# Shaping a nanobody against the protease Prp

The target is the ribosomal-processing cysteine protease Prp from an unclassified Dehalobacter.

Target sequence, possibly a single domain: MIKVSVSNNGFSVHGHANFKPYGEDIVCSAVSAITQSIANGLYKFCDASYASHEGLLAVYVSNPDDCCKALLFSLRYGLQQIQKEFPEYLSLTEVWDCA

Starting nanobody, numbered sequentially along the chain: QVQLVESGGGLVQAGGSLRLSCAASGFTIRNHEMRWYRQAPGKEREWVAAISSYGGDAYYADSVKGRFTISRDNAKNTVYLQMNSLKPEDTAVYYCNVDVWENLYDVDDYWGQGTQVTVSA

The two are predicted to dock like this:
Amino acid sequence: MIKVSVSNNGFSVHGHANFKPYGEDIVCSAVSAITQSIANGLYKFCDASYASHEGLLAVYVSNPDDCCKALLFSLRYGLQQIQKEFPEYLSLTEVWDCA
Amino acid sequence: QVQLVESGGGLVQAGGSLRLSCAASGFTIRNHEMRWYRQAPGKEREWVAAISSYGGDAYYADSVKGRFTISRDNAKNTVYLQMNSLKPEDTAVYYCNVDVWENLYDVDDYWGQGTQVTVSA
């Protein structure tokens, strides 16, 4: 299972799968593609930093403006669409309130 | 500390209904995807249902689709599994499950103790 957290201050991806069933391999590829695309947008337009550890990718955004929040919402929307097709393989945690 | 406590299991005849509850503490379920799993004797634990943190989208395994309904009550910090048209093959221990992010880097999954559901022919 791939675990993702998304908020106005960035995102984290955990549980990059090694040697998983075909369905989970497809989910891993889809999540990697969308998270990399959004991370590049965050680096281009936001005050973003990242950390990578074995099986973890995290991107933190300092003082996010509306552009940064729009990128992060787009990530959340794309992950939700992946989850609708593969609900067993993707877990999504979201924190958008009061931030 | 995060804790999940399942209840509502029992013995029921085939075709009957049960409603399971999962009371959560140590976090708010509003921001989290909540999941049900089950494990029958001698089998691997299998995913049953999930409910998203936003929009209340619900997802089901093919074996229970149309018979089971997952729901949440954020005010009570509780998740439910309504099980209708029960079959003997639904006999299992049912577990509530959640992933909780402790910080940017650390995520742990939590499980309840389980509640037994037994469906007699």

All structures and binding outcomes here are predictions from modeled complexes, not measurements.

## CDR2 and the far end of CDR3

The binder's Asp57 hydrogen-bonds to Gln80 on a target helix. What does Asp57→Ser do?

Result: Predicted binding is about the same. Serine only grazes Gln80, suggesting that the bond contributes little. The starting design remains the reference, the best design so far.

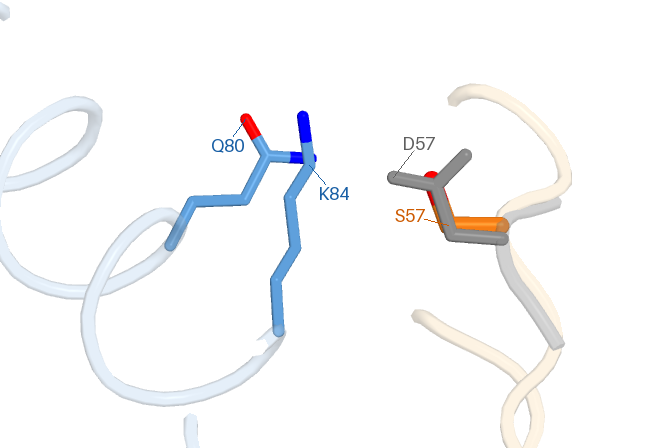
Asp57→Ser near target Gln80 and Lys84, with the old side chain gray, the new one orange and target residues blue. Each close-up shows one of several predicted models, with close polar atoms joined by dashes; a bond that most other predictions lack is treated as absent in the text.

In CDR2, Ser53 brushes target Leu92 and Glu94, while CDR3's Tyr105 rests on target Ala51, Leu56 and Ala58. How does Ser53→Ala with Tyr105→Glu fare?

Result: The pair is expected to enhance affinity and becomes the reference. Ala53 settles against Glu94, and Glu105 keeps Leu56 while hydrogen-bonding to target His53 and Tyr60. Either the closer fit or the new bonds could be responsible.

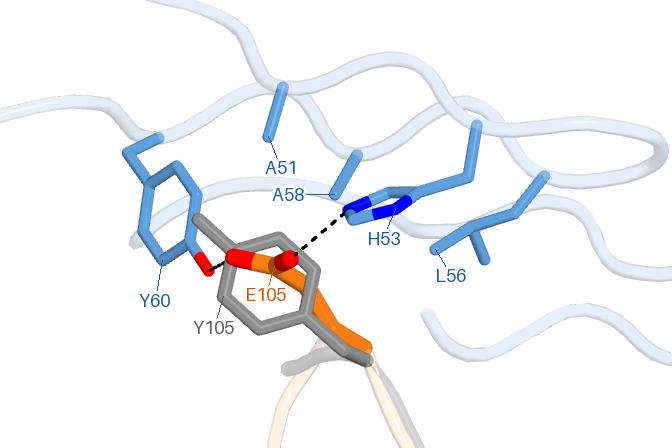
Tyr105→Glu among target Ala51, His53, Leu56, Ala58 and Tyr60.

Next door, the binder's Asp106 has no lasting contact with Prp. Does Asp106→Tyr matter?

Result: Computed binding goes up, and this variant is the new reference. Tyr106 lies against target Lys3 and His14 and hydrogen-bonds to the lysine. These contacts may help, but so may removing a negative charge beside the binder's Glu105.

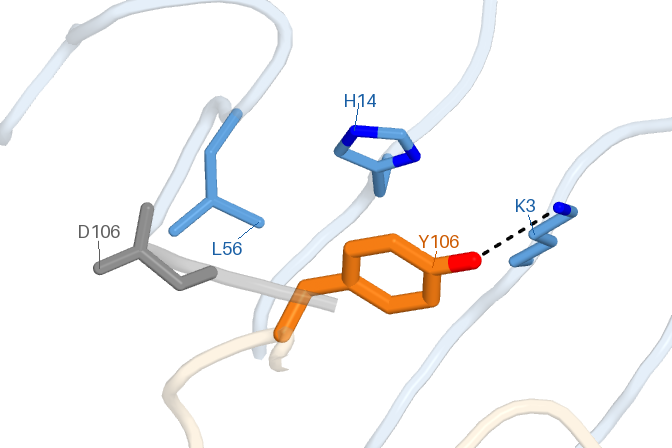
Asp106→Tyr beside target Lys3, His14 and Leu56.

CDR1's Arg35 touches target Met1. What if Arg35→Ser accompanies Tyr106→His, which changes the ring facing target Lys3 and His14?

Result: Predicted binding is far weaker. Ser35 loses steady contact, and His106 keeps His14 but gives up Lys3. The cost cannot be assigned to either replacement alone.

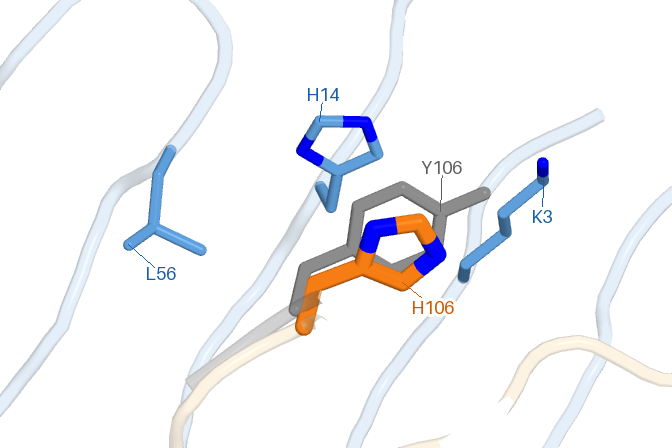
Tyr106→His with target Lys3, His14 and Leu56.

## CDR3 across the target's strands

The binder's Leu104 nestles among target Ser5, Val6, Asn9, Gly10, Phe11 and Tyr60, its backbone hydrogen-bonded to Ser12. What follows from Leu104→Arg?

Result: The replacement is expected to reduce affinity. Arginine retains only the backbone bond and the Tyr60 contact. A long, charged side chain probably fits this patch less well than branched, nonpolar leucine.

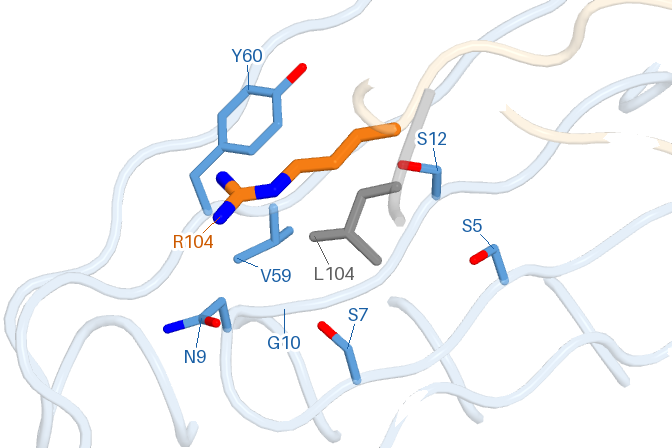
Leu104→Arg among target Ser5, Asn9, Gly10, Ser12 and Tyr60.

In the same loop, Trp101 covers target Lys3, Val4, Ser5, Ser12, His14, Leu56 and Thr93. How does Trp101→Phe compare?

Result: Computed binding hardly moves, and the reference keeps tryptophan. Phenylalanine still covers Lys3, Val4, Ser5 and Thr93, so a smaller aromatic ring seems sufficient.

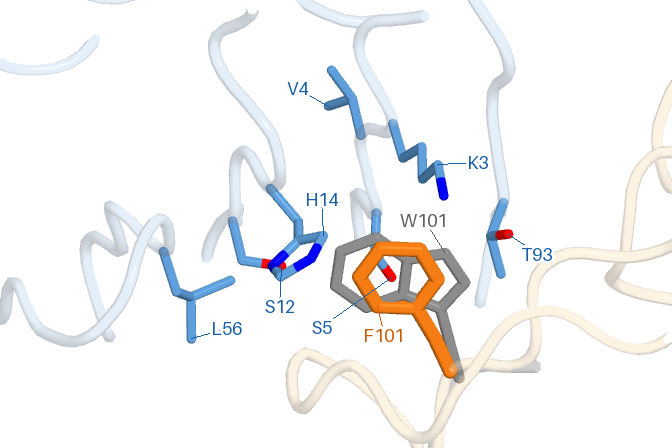
Trp101→Phe over target Lys3, Val4, Ser5 and Thr93.

What happens when Tyr106→Gly removes the binder side chain that meets target Lys3 and His14?

Result: This variant is expected to be a much weaker binder. Gly106 merely skims target Leu56, and the binder's Asn103 loses its backbone bond to target Ser5. Beyond removing contacts, glycine may make the loop too flexible.

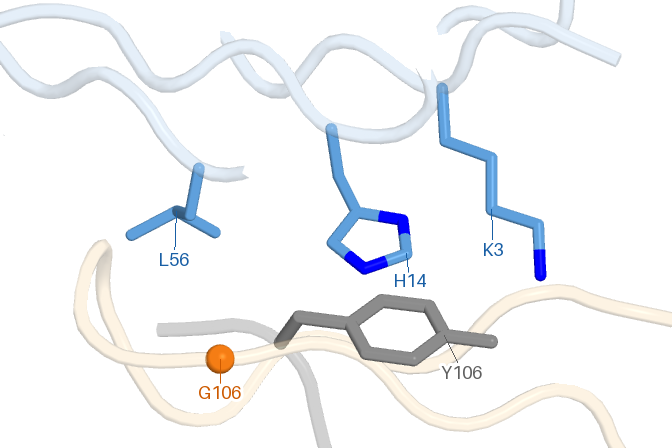
Tyr106→Gly near target Lys3, His14 and Leu56.

## The target's C-terminal stretch and helix

CDR2's Tyr54 leans on target Glu94 and bonds to its backbone, while CDR3's Asn103 hydrogen-bonds to target Ser5 and Ser7. What comes of Tyr54→Trp with Asn103→Val?

Result: Expected affinity is much the same, so neither is kept. Trp54 adds contact with target Trp96 and Asp97, while Val103 keeps the Ser5 bond and trades Ser7 for target Val95. The changes may be minor or may cancel.

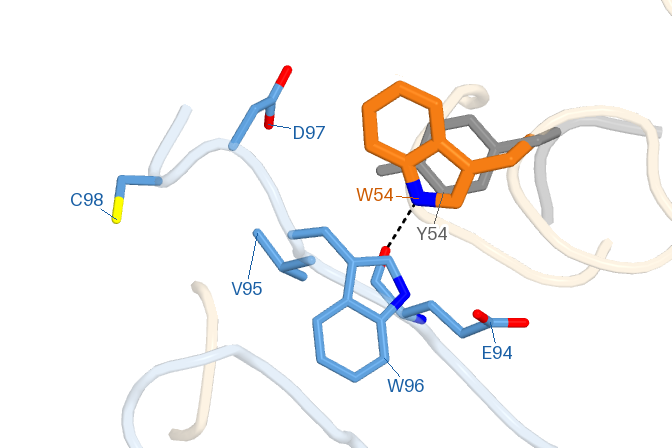
Tyr54→Trp beside target Glu94, Trp96 and Asp97.

The binder's Tyr59, in CDR2, lies along target Gln83, Lys84 and Pro87, hydrogen-bonding to Gln83. What is the effect of Tyr59→Asn?

Result: Predicted binding holds steady, and the reference stands. Asparagine touches only Pro87, which suggests that the ring's contacts with the helix are dispensable.

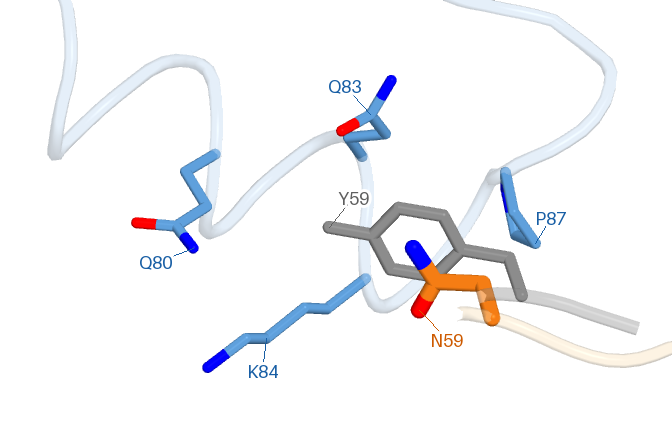
Tyr59→Asn near target Gln83, Lys84 and Pro87.

## The strand surface around target Lys3 and Ser5

The binder's Trp101 and Tyr106 both touch target Lys3 and His14. What if Trp101→Phe and Tyr106→Thr come together?

Result: The pair is computed to be roughly neutral and is not adopted. Phe101 reaches target Lys3, Val4, Ser5, His14 and Thr93, while Thr106 scarcely meets His14. Position 106 apparently can do without a ring.

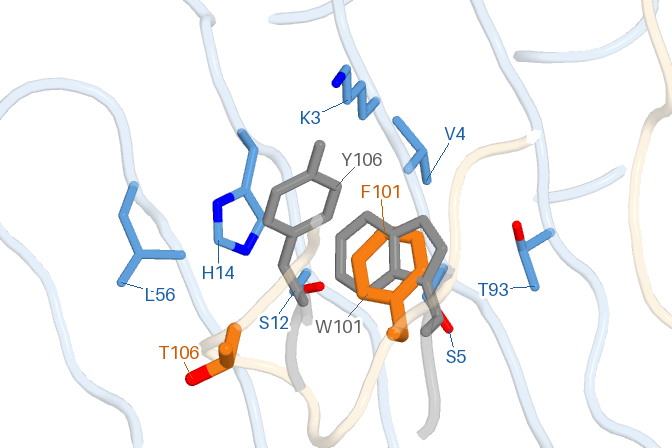
Trp101→Phe and Tyr106→Thr with target Lys3, Ser5, His14 and Thr93.

Now take the binder's Trp101, spread over the strands, and Asn103, bonded to target Ser5 and Ser7. How does Trp101→Thr with Asn103→Leu turn out?

Result: Computed binding goes down sharply. Thr101 reaches only target Ser5 and Thr93, and Leu103 loses the bonds, just brushing target Tyr60. Lost aromatic coverage is a plausible cause, though leucine may share the blame.

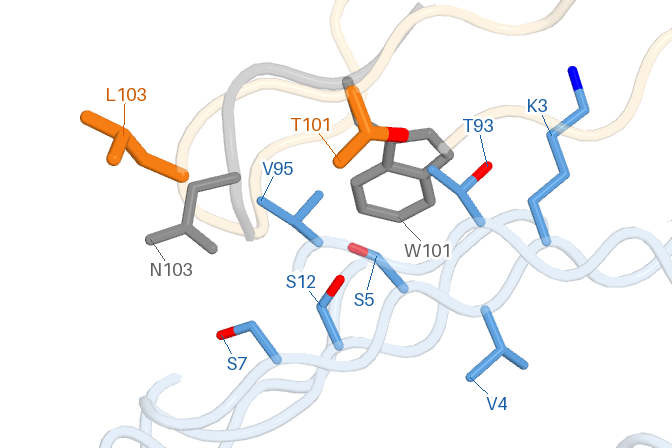
Trp101→Thr and Asn103→Leu near target Lys3, Ser5, Ser7 and Thr93.

The binder's Arg35 meets target Met1, and its Leu104 fills the patch around target Phe11. What do Arg35→Met and Leu104→Ser bring?

Result: The combination is computed to be strongly unfavorable. Met35 still touches Met1, but Ser104 keeps only its backbone bond to target Ser12, and the binder's Asn103 loses its hydrogen bonds. Lost leucine packing would also fit the Leu104→Arg outcome, although position 35 may contribute.

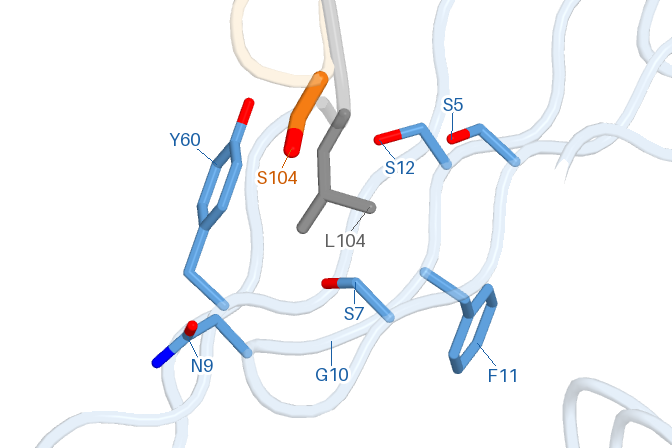
Leu104→Ser among target Ser5, Phe11, Ser12 and Tyr60.

## CDR1 near target Gln83 and Ser91

CDR1's Glu33 hydrogen-bonds to target Gln83 and Ser91, whereas CDR2's Gly55 makes no stable contact. Where do Glu33→Tyr and Gly55→Asp lead?

Result: Predicted binding is stronger, and both enter the reference. Tyr33 lies against target Gln83, Leu90 and Ser91 and bonds to the backbone of Pro87. Asp55 forms a salt bridge with target Arg76 and a hydrogen bond to Gln80. Broader packing and complementary charge could each explain the gain.

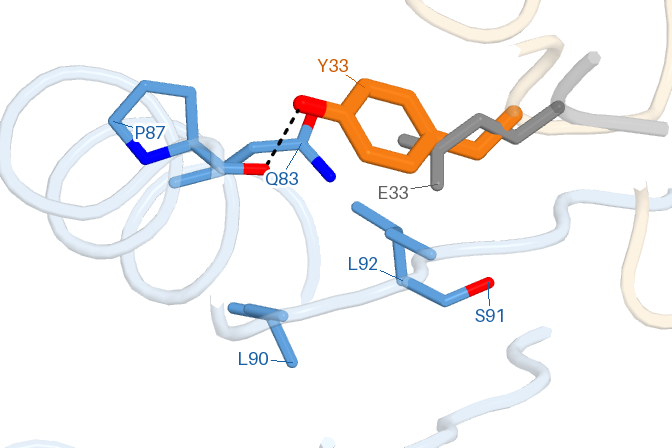
Glu33→Tyr among target Gln83, Pro87, Leu90 and Ser91.

What if Tyr33→Asp replaces that ring beside target Leu90, together with Ala58→Thr at a CDR2 position lacking steady contact?

Result: The pair is expected to reduce affinity greatly. Asp33 bonds to target Gln83 and the Leu92 backbone, while Thr58 still finds no lasting partner. Polar bonds may not make up for the ring, though an indirect effect of threonine is possible.

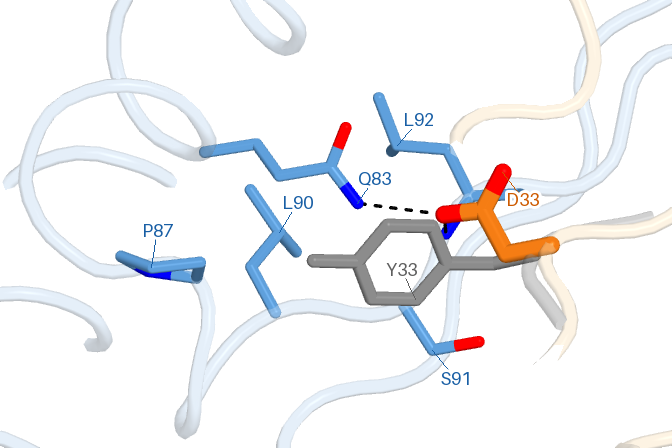
Tyr33→Asp with target Gln83, Leu90, Ser91 and Leu92.

## The polar contacts of CDR3

The reference's Tyr106 still touches target His14 and bonds to Lys3. How does Tyr106→Gln behave?

Result: Computed binding is essentially level, and tyrosine stays. Gln106 has no persistent contact, but the binder's Glu105 gains contacts with target His53, Leu56 and Tyr60, which may compensate.

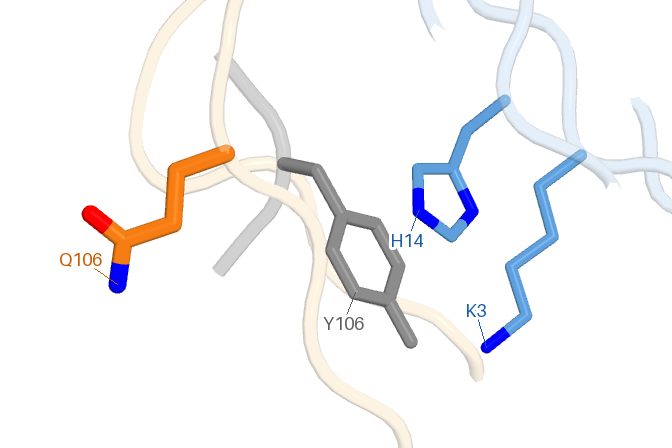
Tyr106→Gln beside target Lys3 and His14.

The binder's Asn103 bonds to target Ser5 through its backbone and to Ser7 through its side chain. What does the longer amide of Asn103→Gln change?

Result: Expected affinity is similar, leaving the reference as it is. Gln103 keeps only the backbone bond, so the link to Ser7 seems optional.

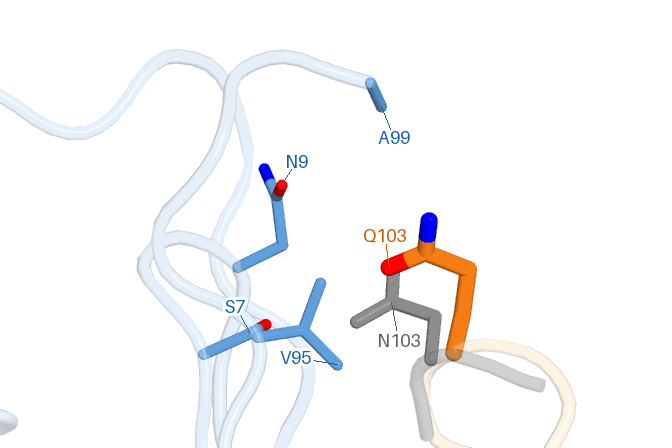
Asn103→Gln near target Ser7, Asn9 and Val95.

## Along the target strand from Leu90 to Val95

The binder's Tyr33 rests on target Gln83, Leu90 and Ser91, while CDR3's Asp109 grazes target Lys3. What about Tyr33→Val with Asp109→Trp?

Result: This variant is expected to be a far weaker binder. Val33 touches target Ser91 and Leu92 but loses Gln83, Leu90 and the bond to Pro87, and Trp109 hardly reaches Lys3. Valine may be too short, or tryptophan may disturb CDR3.

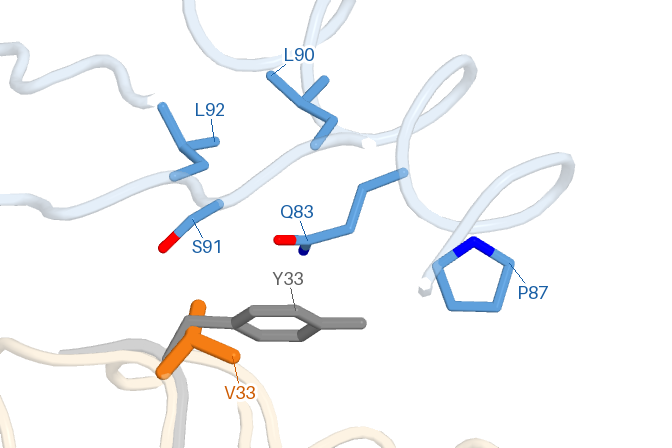
Tyr33→Val among target Gln83, Pro87, Ser91 and Leu92.

CDR1's Asn31 bonds to the backbone of target Glu94, and CDR2's Tyr54 contacts target Glu94 and Trp96. How do Asn31→Lys and Tyr54→Asp fare?

Result: Predicted binding is weaker. Lys31 keeps only the bond between backbones, Asp54 puts a negative charge near Glu94, and the binder's Asp55 loses target Arg76 and Gln80. Repulsion is a likely contributor, though it is not tested alone.

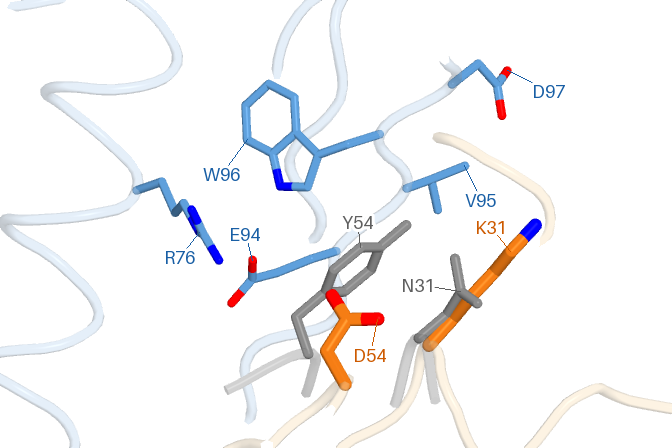
Asn31→Lys and Tyr54→Asp near target Arg76, Glu94 and Trp96.

## The whole interface

The best design carries Glu33→Tyr, Ser53→Ala, Gly55→Asp, Tyr105→Glu and Asp106→Tyr. Its predicted binding is far stronger than that of the starting nanobody, and its interface is modeled with confidence.

Final sequence: QVQLVESGGGLVQAGGSLRLSCAASGFTIRNHYMRWYRQAPGKEREWVAAISAYDGDAYYADSVKGRFTISRDNAKNTVYLQMNSLKPEDTAVYYCNVDVWENLEYVDDYWGQGTQVTVSA

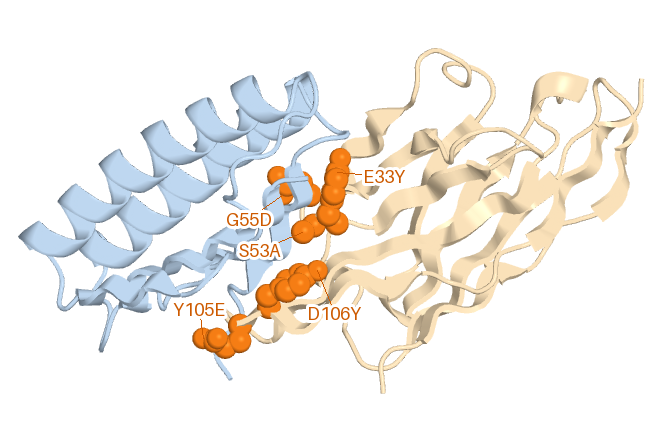
The final complex, with the target pale blue, the binder pale orange and side chains that differ from the start as orange spheres.

What, then, does Prp want from a binder? On its strands, the predictions favor an aromatic ring at binder position 101 and leucine at 104. At 106 they favor tyrosine over aspartate or glycine, yet tolerate glutamine, or threonine alongside Phe101. They also favor two pairs whose members are never introduced separately: Ala53 with Glu105, and Tyr33 with Asp55, the latter facing target Arg76. An aromatic residue appears to suit binder position 54, while 57, 59 and 103 allow some variation.

The predictions argue against arginine at 104 and glycine at 106. With less certainty, because the evidence comes from paired replacements, they discourage small side chains at 33, 101 and 104, replacing Arg35, and an acid at 54 beside target Glu94.